Side-chain replacements in a minibinder against a CRM domain protein

The binder covers a mixed surface of helices, strands and loops on a CRM domain-containing protein from Bombilactobacillus. A methionine, leucines and a tryptophan offer nonpolar contact there, among glutamines and threonines that can form hydrogen bonds.

Target sequence: MITPKQRQFLRGQAQKLSPMLQIGKNGITKTVLQQIQWQINAQELIKISILPNSSVQSEELIQQVQKFDTQIQYVQDIGRMVILYKQAPQPSHRHLSLKVKQISR

Starting binder, a 92-residue helical minibinder: PERLNREFLREFMEAAERGDWPAMGRALLNFFRQLEELAKRLDAEGLEKVKLMMRQYLGFFEYMVAEQGQATPEVEEILARVRAINRRVQAR

Predicted structure:
Amino acid sequence: MITPKQRQFLRGQAQKLSPMLQIGKNGITKTVLQQIQWQINAQELIKISILPNSSVQSEELIQQVQKFDTQIQYVQDIGRMVILYKQAPQPSHRHLSLKVKQISR
Amino acid sequence: PERLNREFLREFMEAAERGDWPAMGRALLNFFRQLEELAKRLDAEGLEKVKLMMRQYLGFFEYMVAEQGQATPEVEEILARVRAINRRVQAR
Repeated sequence: MITPKQRQFLRGQAQKLSPMLQIGKNGITKTVLQQIQWQINAQELIKISILPNSSVQSEELIQQVQKFDTQIQYVQDIGRMVILYKQAPQPSHRHLSLKVKQISR
Repeated sequence: PERLNREFLREFMEAAERGDWPAMGRALLNFFRQLEELAKRLDAEGLEKVKLMMRQYLGFFEYMVAEQGQATPEVEEILARVRAINRRVQAR
């Protein structure tokens, strides 16, 4: 579980990211969940856009994603953007999480 | 670049729903061609955002291709063209 200080750091890092996925009229499909997992395993911090033509709410997206992968942690939802974090399972992909661990409580 | 990003993501996700890896690669290639043209008209701050975006998408797609064993000759040919565009833009 990331701390409030670690979450604040991650919010700052997310500002420069472009959305890596978008949720449209088809909603949250298994393909979407799989893509989220692949992207977050590779990059540790991802930004998801919920398009205006989608009925999906950010809370619903966060709940379904966390049910799909319990290691994914909430960072921020602002407007129609949701930011998620996970320490990469492969050590070779752990870059941001190494910095996160250095942040004291 | 946000409109281009939305169009790319739609095309990419539609191909992913079909399991069509060459089509996913072609979506990325088309996107990178559009970003290269846009980059010619951007100031330094805009160019840096495009460079970052290109590195993120290329790195992610290469990761997926490797993880899912989809480095077929067709996909690799598309990736070679994507990498060439990335090198040109990063060098600016």

Every structure here is a prediction, and every outcome is inferred from those predictions without measurement. Each step makes one replacement in the current lead, the best design so far, and is judged against it. Target residues are always identified as such; all others belong to the binder.

1. Q: What does M64Q do in helix 3? A: It is predicted to be harmful. M64 rests against target W38, whereas the glutamine variant cannot be placed on the target with confidence. The tryptophan ring probably favors a partner with more nonpolar surface. The starting design remains the current lead.

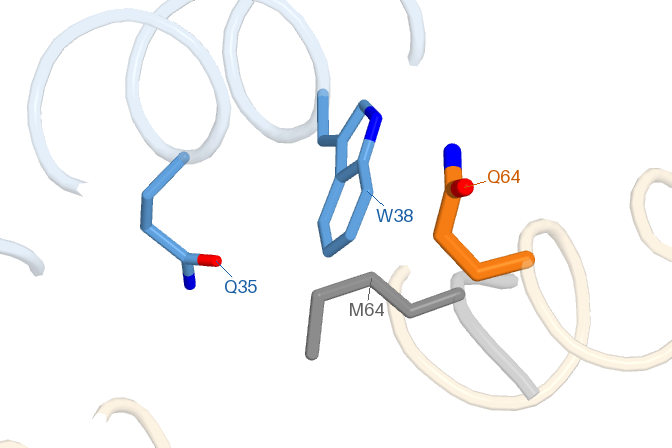
M64Q is shown near target Q35 and W38, with the old side chain gray, the new one orange and target residues blue. Throughout, dashed lines are the polar contacts of just the one model drawn; the text goes by what most predictions agree on, which may be fewer bonds.

2. Q: How does R10N fare in helix 1? A: The computed effect is neutral. Arginine only grazes target Q22, while asparagine hydrogen-bonds to it. Elsewhere, M53 loses contact with target S18. The added bond brings no net benefit, and R10 stays.

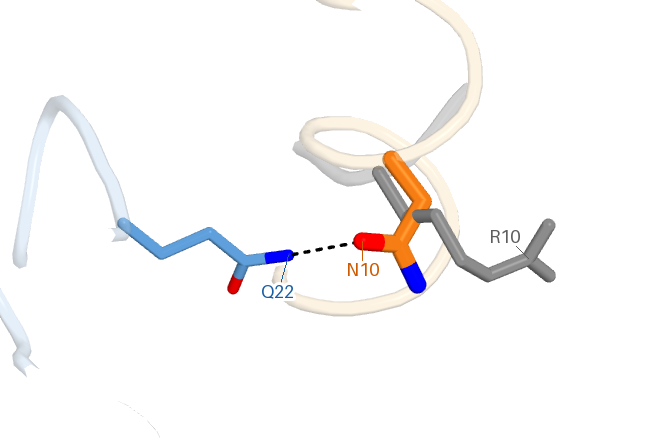
R10N is shown beside target Q22.

3. Q: What follows from F60Y in helix 3? A: It is predicted to be harmless, without gain. Phenylalanine lies against target M20 and Q39. Tyrosine lies against target W38 and Q39 and hydrogen-bonds to target Q35, while Y63 reaches target N41. These arrangements seem of similar value, and F60 is retained.

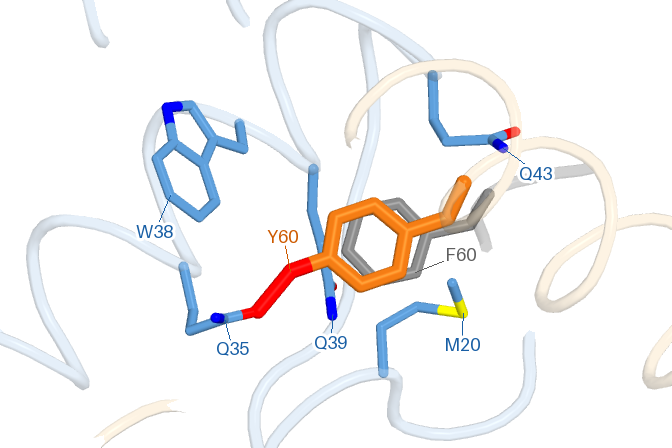
F60Y is shown with target M20, Q35, W38, Q39 and Q43.

4. Q: What about R10Q in helix 1? A: The prediction is essentially unchanged. Glutamine, like arginine, only brushes target Q22, and M53 leaves target S18. The positive charge appears to contribute little here. The replacement is not kept.

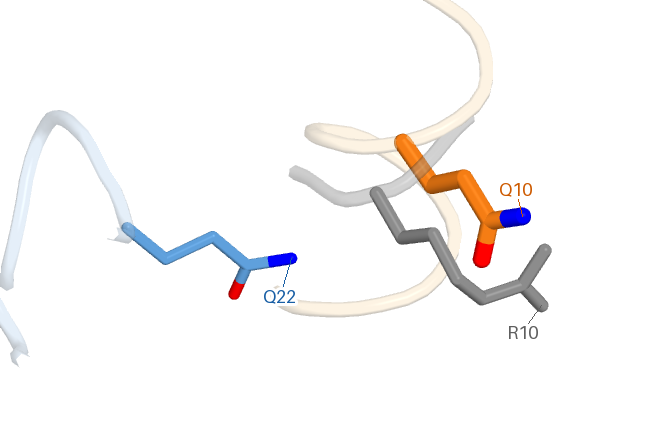
R10Q appears next to target Q22.

5. Q: What does E17L do in helix 1? A: It is computed to be unfavorable. E17 hydrogen-bonds to target T29 and T31 and rests against the latter; with leucine, no reliable binding arrangement emerges. Leucine's side chain cannot accept bonds from threonine hydroxyls, which probably removes an anchor. E17 stays.

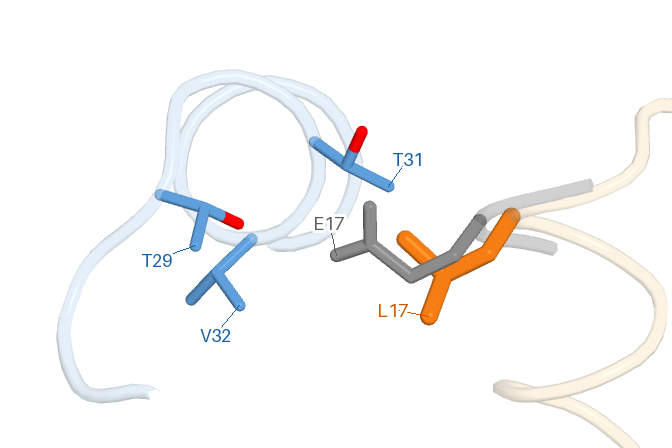
E17L is shown with target T29, T31 and V32.

6. Q: How does Y57V fare in helix 3? A: It is predicted to be harmless. Valine keeps contact with target M20 but lacks tyrosine's hydrogen bond to the backbone of target P19. Y63 gains target N41, and M53 loses target S18. The backbone bond seems dispensable, but with no improvement the current lead stands.

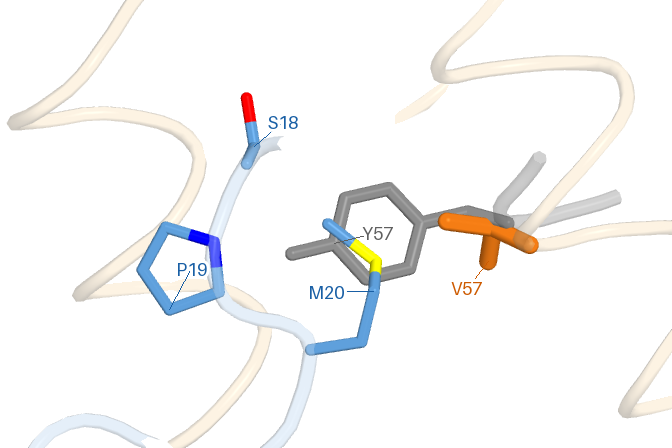
Y57V appears with target S18, P19 and M20.

7. Q: What comes of M64Y in helix 3? A: This replacement is computed to be neutral. Tyrosine preserves contact with target W38 and adds packing and a hydrogen bond at target Q35, while M53 leaves target S18. Taken with M64Q, this suggests that nonpolar surface against the tryptophan matters more than exact shape. M64 stays.

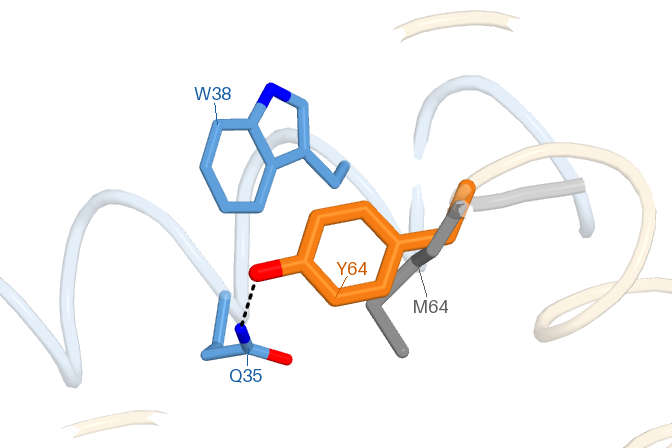
M64Y is shown beside target Q35 and W38.

8. Q: What does L9F do in helix 1? A: It is predicted to be harmless, and is not adopted. Phenylalanine covers target M20, L21 and Q22, as leucine does, so the ring finds no new partners. The backbone hydrogen bond between R6 and target Q22 disappears at no evident cost.

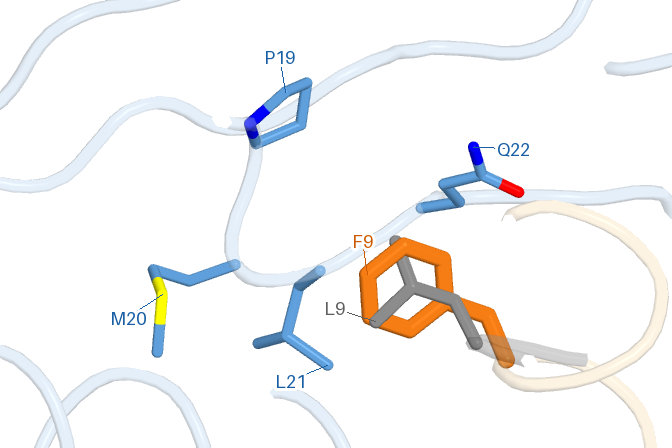
L9F is shown with target P19, M20, L21 and Q22.

9. Q: And L9W at the same position? A: The computed outcome is about level. Tryptophan keeps leucine's partners and hydrogen-bonds to the backbone of target M20. Y63 gains target N41 and M64 gains target Q35, but R6 loses its bond to target Q22 and M53 leaves target S18. Gains and losses may cancel; L9 stays.

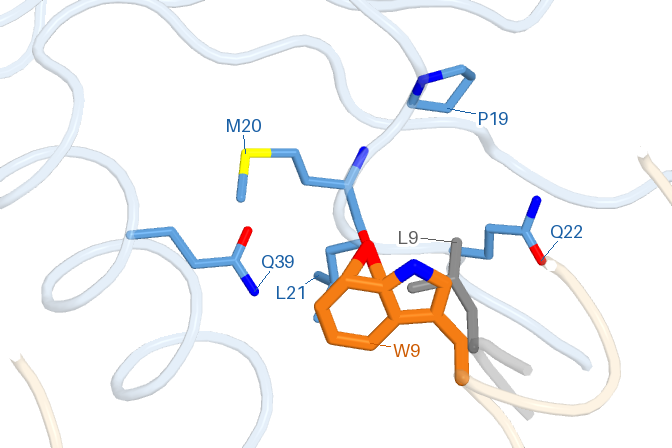
L9W appears with target P19, M20, L21, Q22 and Q39.

10. Q: How does Q56R fare in helix 3? A: It is predicted to be very helpful. Glutamine contacts only target M20. Arginine also lies against target L17 and Q43, hydrogen-bonds to that glutamine through side-chain and backbone atoms, and bonds to the backbone of target L45. Its length and its guanidinium group, rich in hydrogen-bond donors, probably let it bridge these parts of the site. Elsewhere, E2 bonds to target S18, which M53 leaves, and Y63 meets target N41. This variant becomes the current lead.

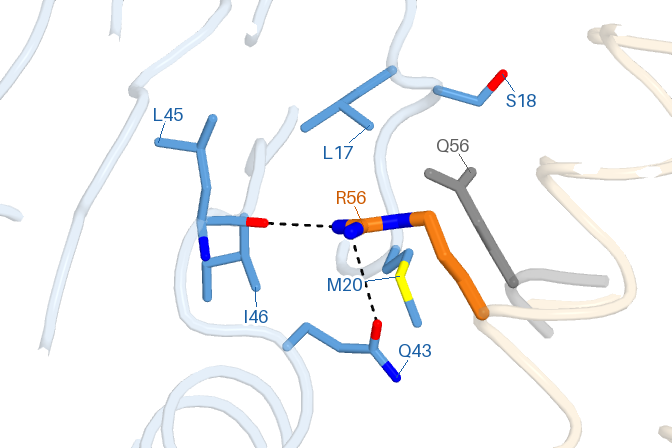
Q56R is shown with target L17, M20, Q43 and L45.

11. Q: What follows from Y57H in helix 3? A: It is computed to be favorable and joins Q56R in the current lead. Histidine stays against target M20 but gives up the bond to the backbone of target P19. L9 gains target P19, while F60 loses target M20 and Y63 loses target N41. These contacts do not readily explain the improvement.

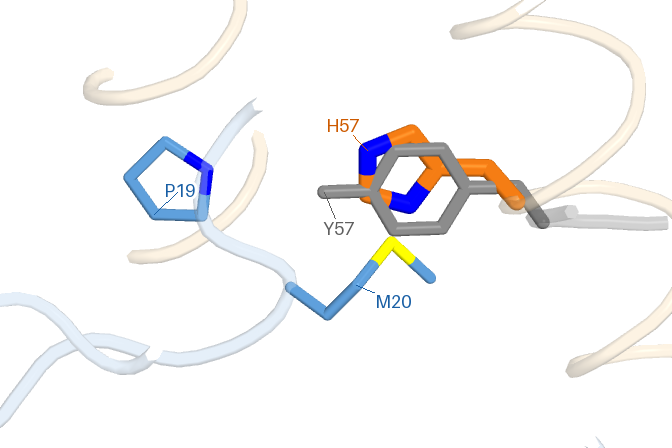
Y57H appears beside target P19 and M20.

12. Q: What does L9A do in helix 1? A: It is predicted to be harmless. Leucine spans target P19 through Q22, whereas alanine reaches only the last of these, and R6 loses its backbone bond there. F60 picks up target M20 and L21, and Y63 target N41, which may compensate. The current lead keeps L9.

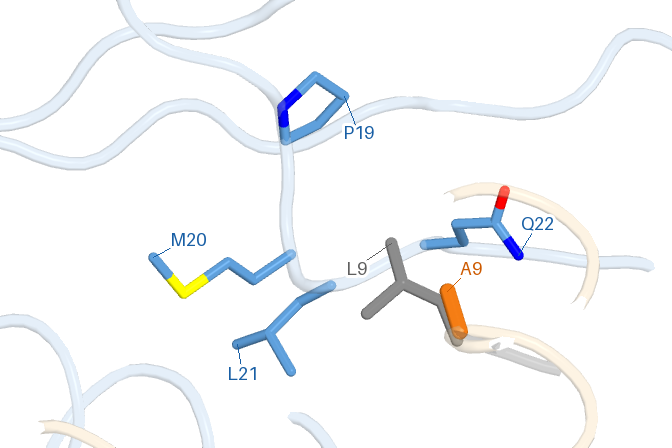
L9A is shown with target P19, M20, L21 and Q22.

13. Q: What comes of K49Y in helix 3? A: No appreciable change is predicted. Lysine hardly reaches target S18, while tyrosine settles against it. M53 also contacts that serine, but E2 loses its hydrogen bond to it. The trade appears even, and K49 stays.

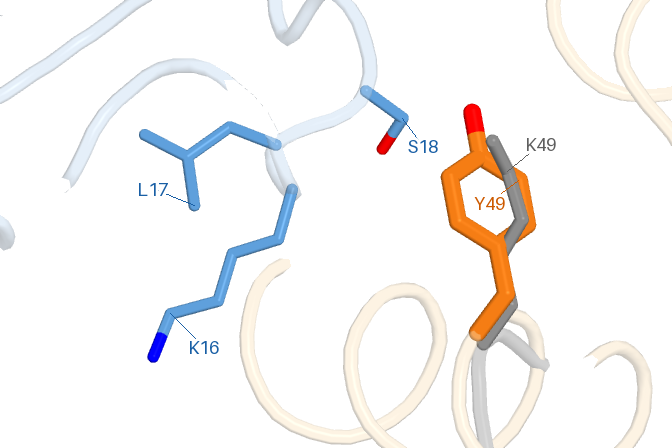
K49Y appears with target K16, L17 and S18.

14. Q: How does R56I fare in helix 3? A: It is predicted to be harmful. Isoleucine retains only target M20, losing target L17 and the hydrogen bonds to target Q43 and L45. H57 also comes away from target M20. This supports the inference that position 56 needs both reach and hydrogen-bond donors. R56 is retained.

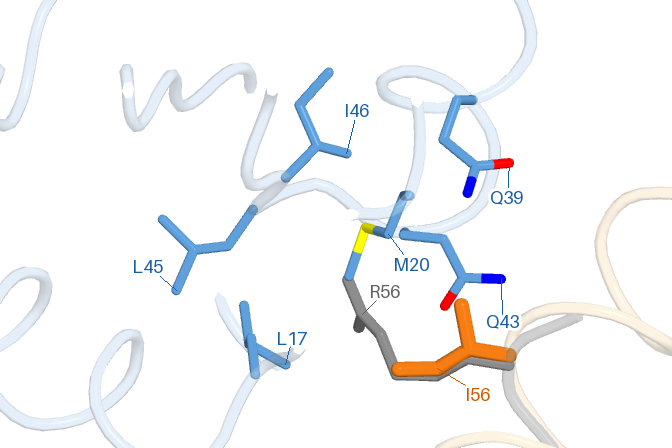
R56I is shown with target L17, M20, Q43 and L45.

15. Q: What about A16Q in helix 1? A: Its computed effect is neutral. Alanine skims target T31 and Q35, and glutamine makes equally faint contact with target Q35 and W38. The position seems peripheral, and A16 stays.

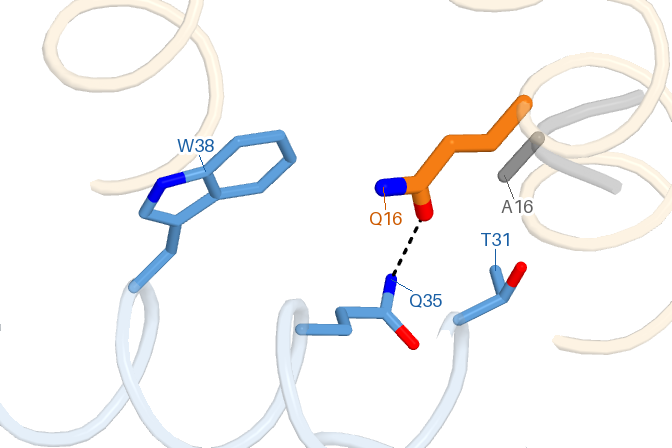
A16Q appears near target T31, Q35 and W38.

16. Q: What does R10Q do with R56 and H57 present? A: It is again predicted to be harmless. Either side chain only grazes target Q22, and added packing between E17 and target T29 brings no clear gain. The current lead is unchanged.

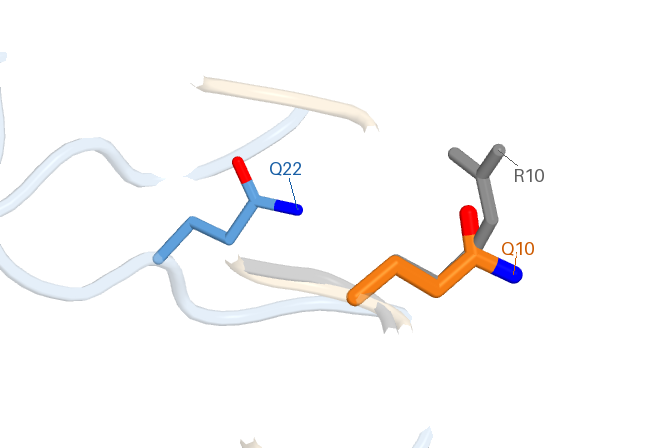
R10Q is shown beside target Q22.

17. Q: What follows from F60S in helix 3? A: It is computed to be strongly favorable and is carried forward. In place of phenylalanine's packing against target W38 and Q39, serine hydrogen-bonds to target Q39 and Q43. Packing also appears between E17 and target T29, W21 and target W38, and Y63 and target N41. A small polar side chain probably suits these glutamines and lets its neighbors settle closer. Tyrosine, which carries its hydroxyl on a bulky ring, gives no such gain in the starting design.

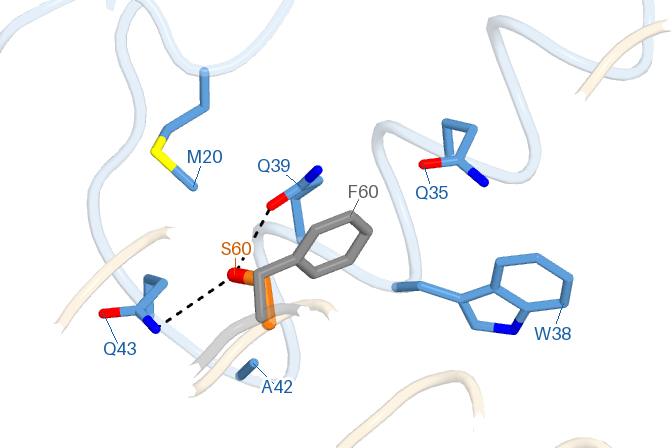
F60S is shown with target M20, Q35, W38, Q39, A42 and Q43.

18. Q: How does F12I fare in helix 1? A: It is predicted to be harmless, and is not kept. Phenylalanine brushes target Q35, while isoleucine has no consistent partner on the target. M13 trades target T31 for target L21. Position 12 appears to add little to the interface.

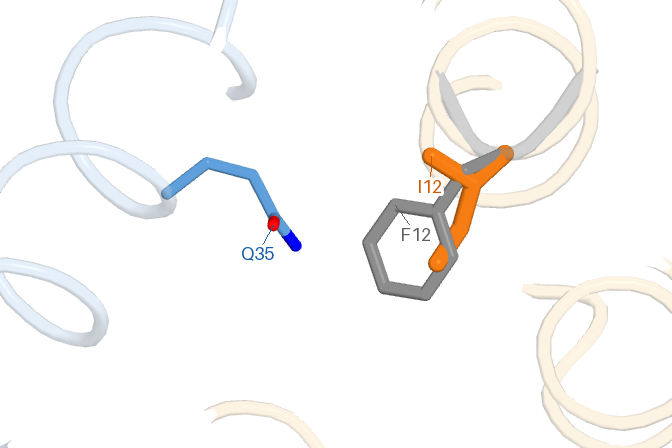
F12I appears near target Q35.

The best design overall is Q56R/Y57H/F60S. It is predicted to be far better than the start, and its interface is modelled with confidence.

Final sequence: PERLNREFLREFMEAAERGDWPAMGRALLNFFRQLEELAKRLDAEGLEKVKLMMRRHLGSFEYMVAEQGQATPEVEEILARVRAINRRVQAR

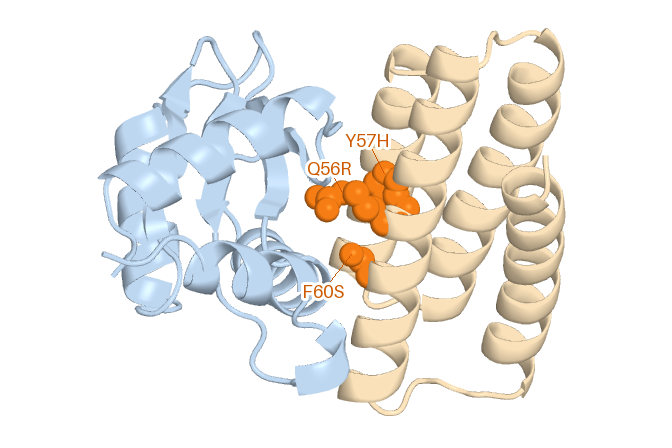
The whole final complex is shown with the target pale blue, the binder pale orange and the side chains that differ from the start as orange spheres.

Against this target, the predictions favor a helix 3 that hydrogen-bonds to the glutamine-rich surface. Position 56 does best with arginine, a long donor that reaches target Q43 and the backbone of target L45. Position 60 does best with a small polar serine facing target Q39 and Q43. Histidine is favored at 57, beside target M20, for unclear reasons. The benefits of H57 and S60 are seen only in designs containing R56, as neither is tried without it.

The predictions also favor keeping an acceptor such as E17 opposite target T29 and T31, and a side chain with ample nonpolar surface, methionine or tyrosine, at 64 against target W38. Position 9 tolerates sizes from alanine to tryptophan, and the replacements tried at 10, 12, 16 and 49 make little difference. The choices to avoid are leucine at 17, glutamine at 64, and shorter side chains such as isoleucine or glutamine at 56. An extra hydrogen bond alone, as with R10N, F60Y or L9W, is not enough to improve predicted binding.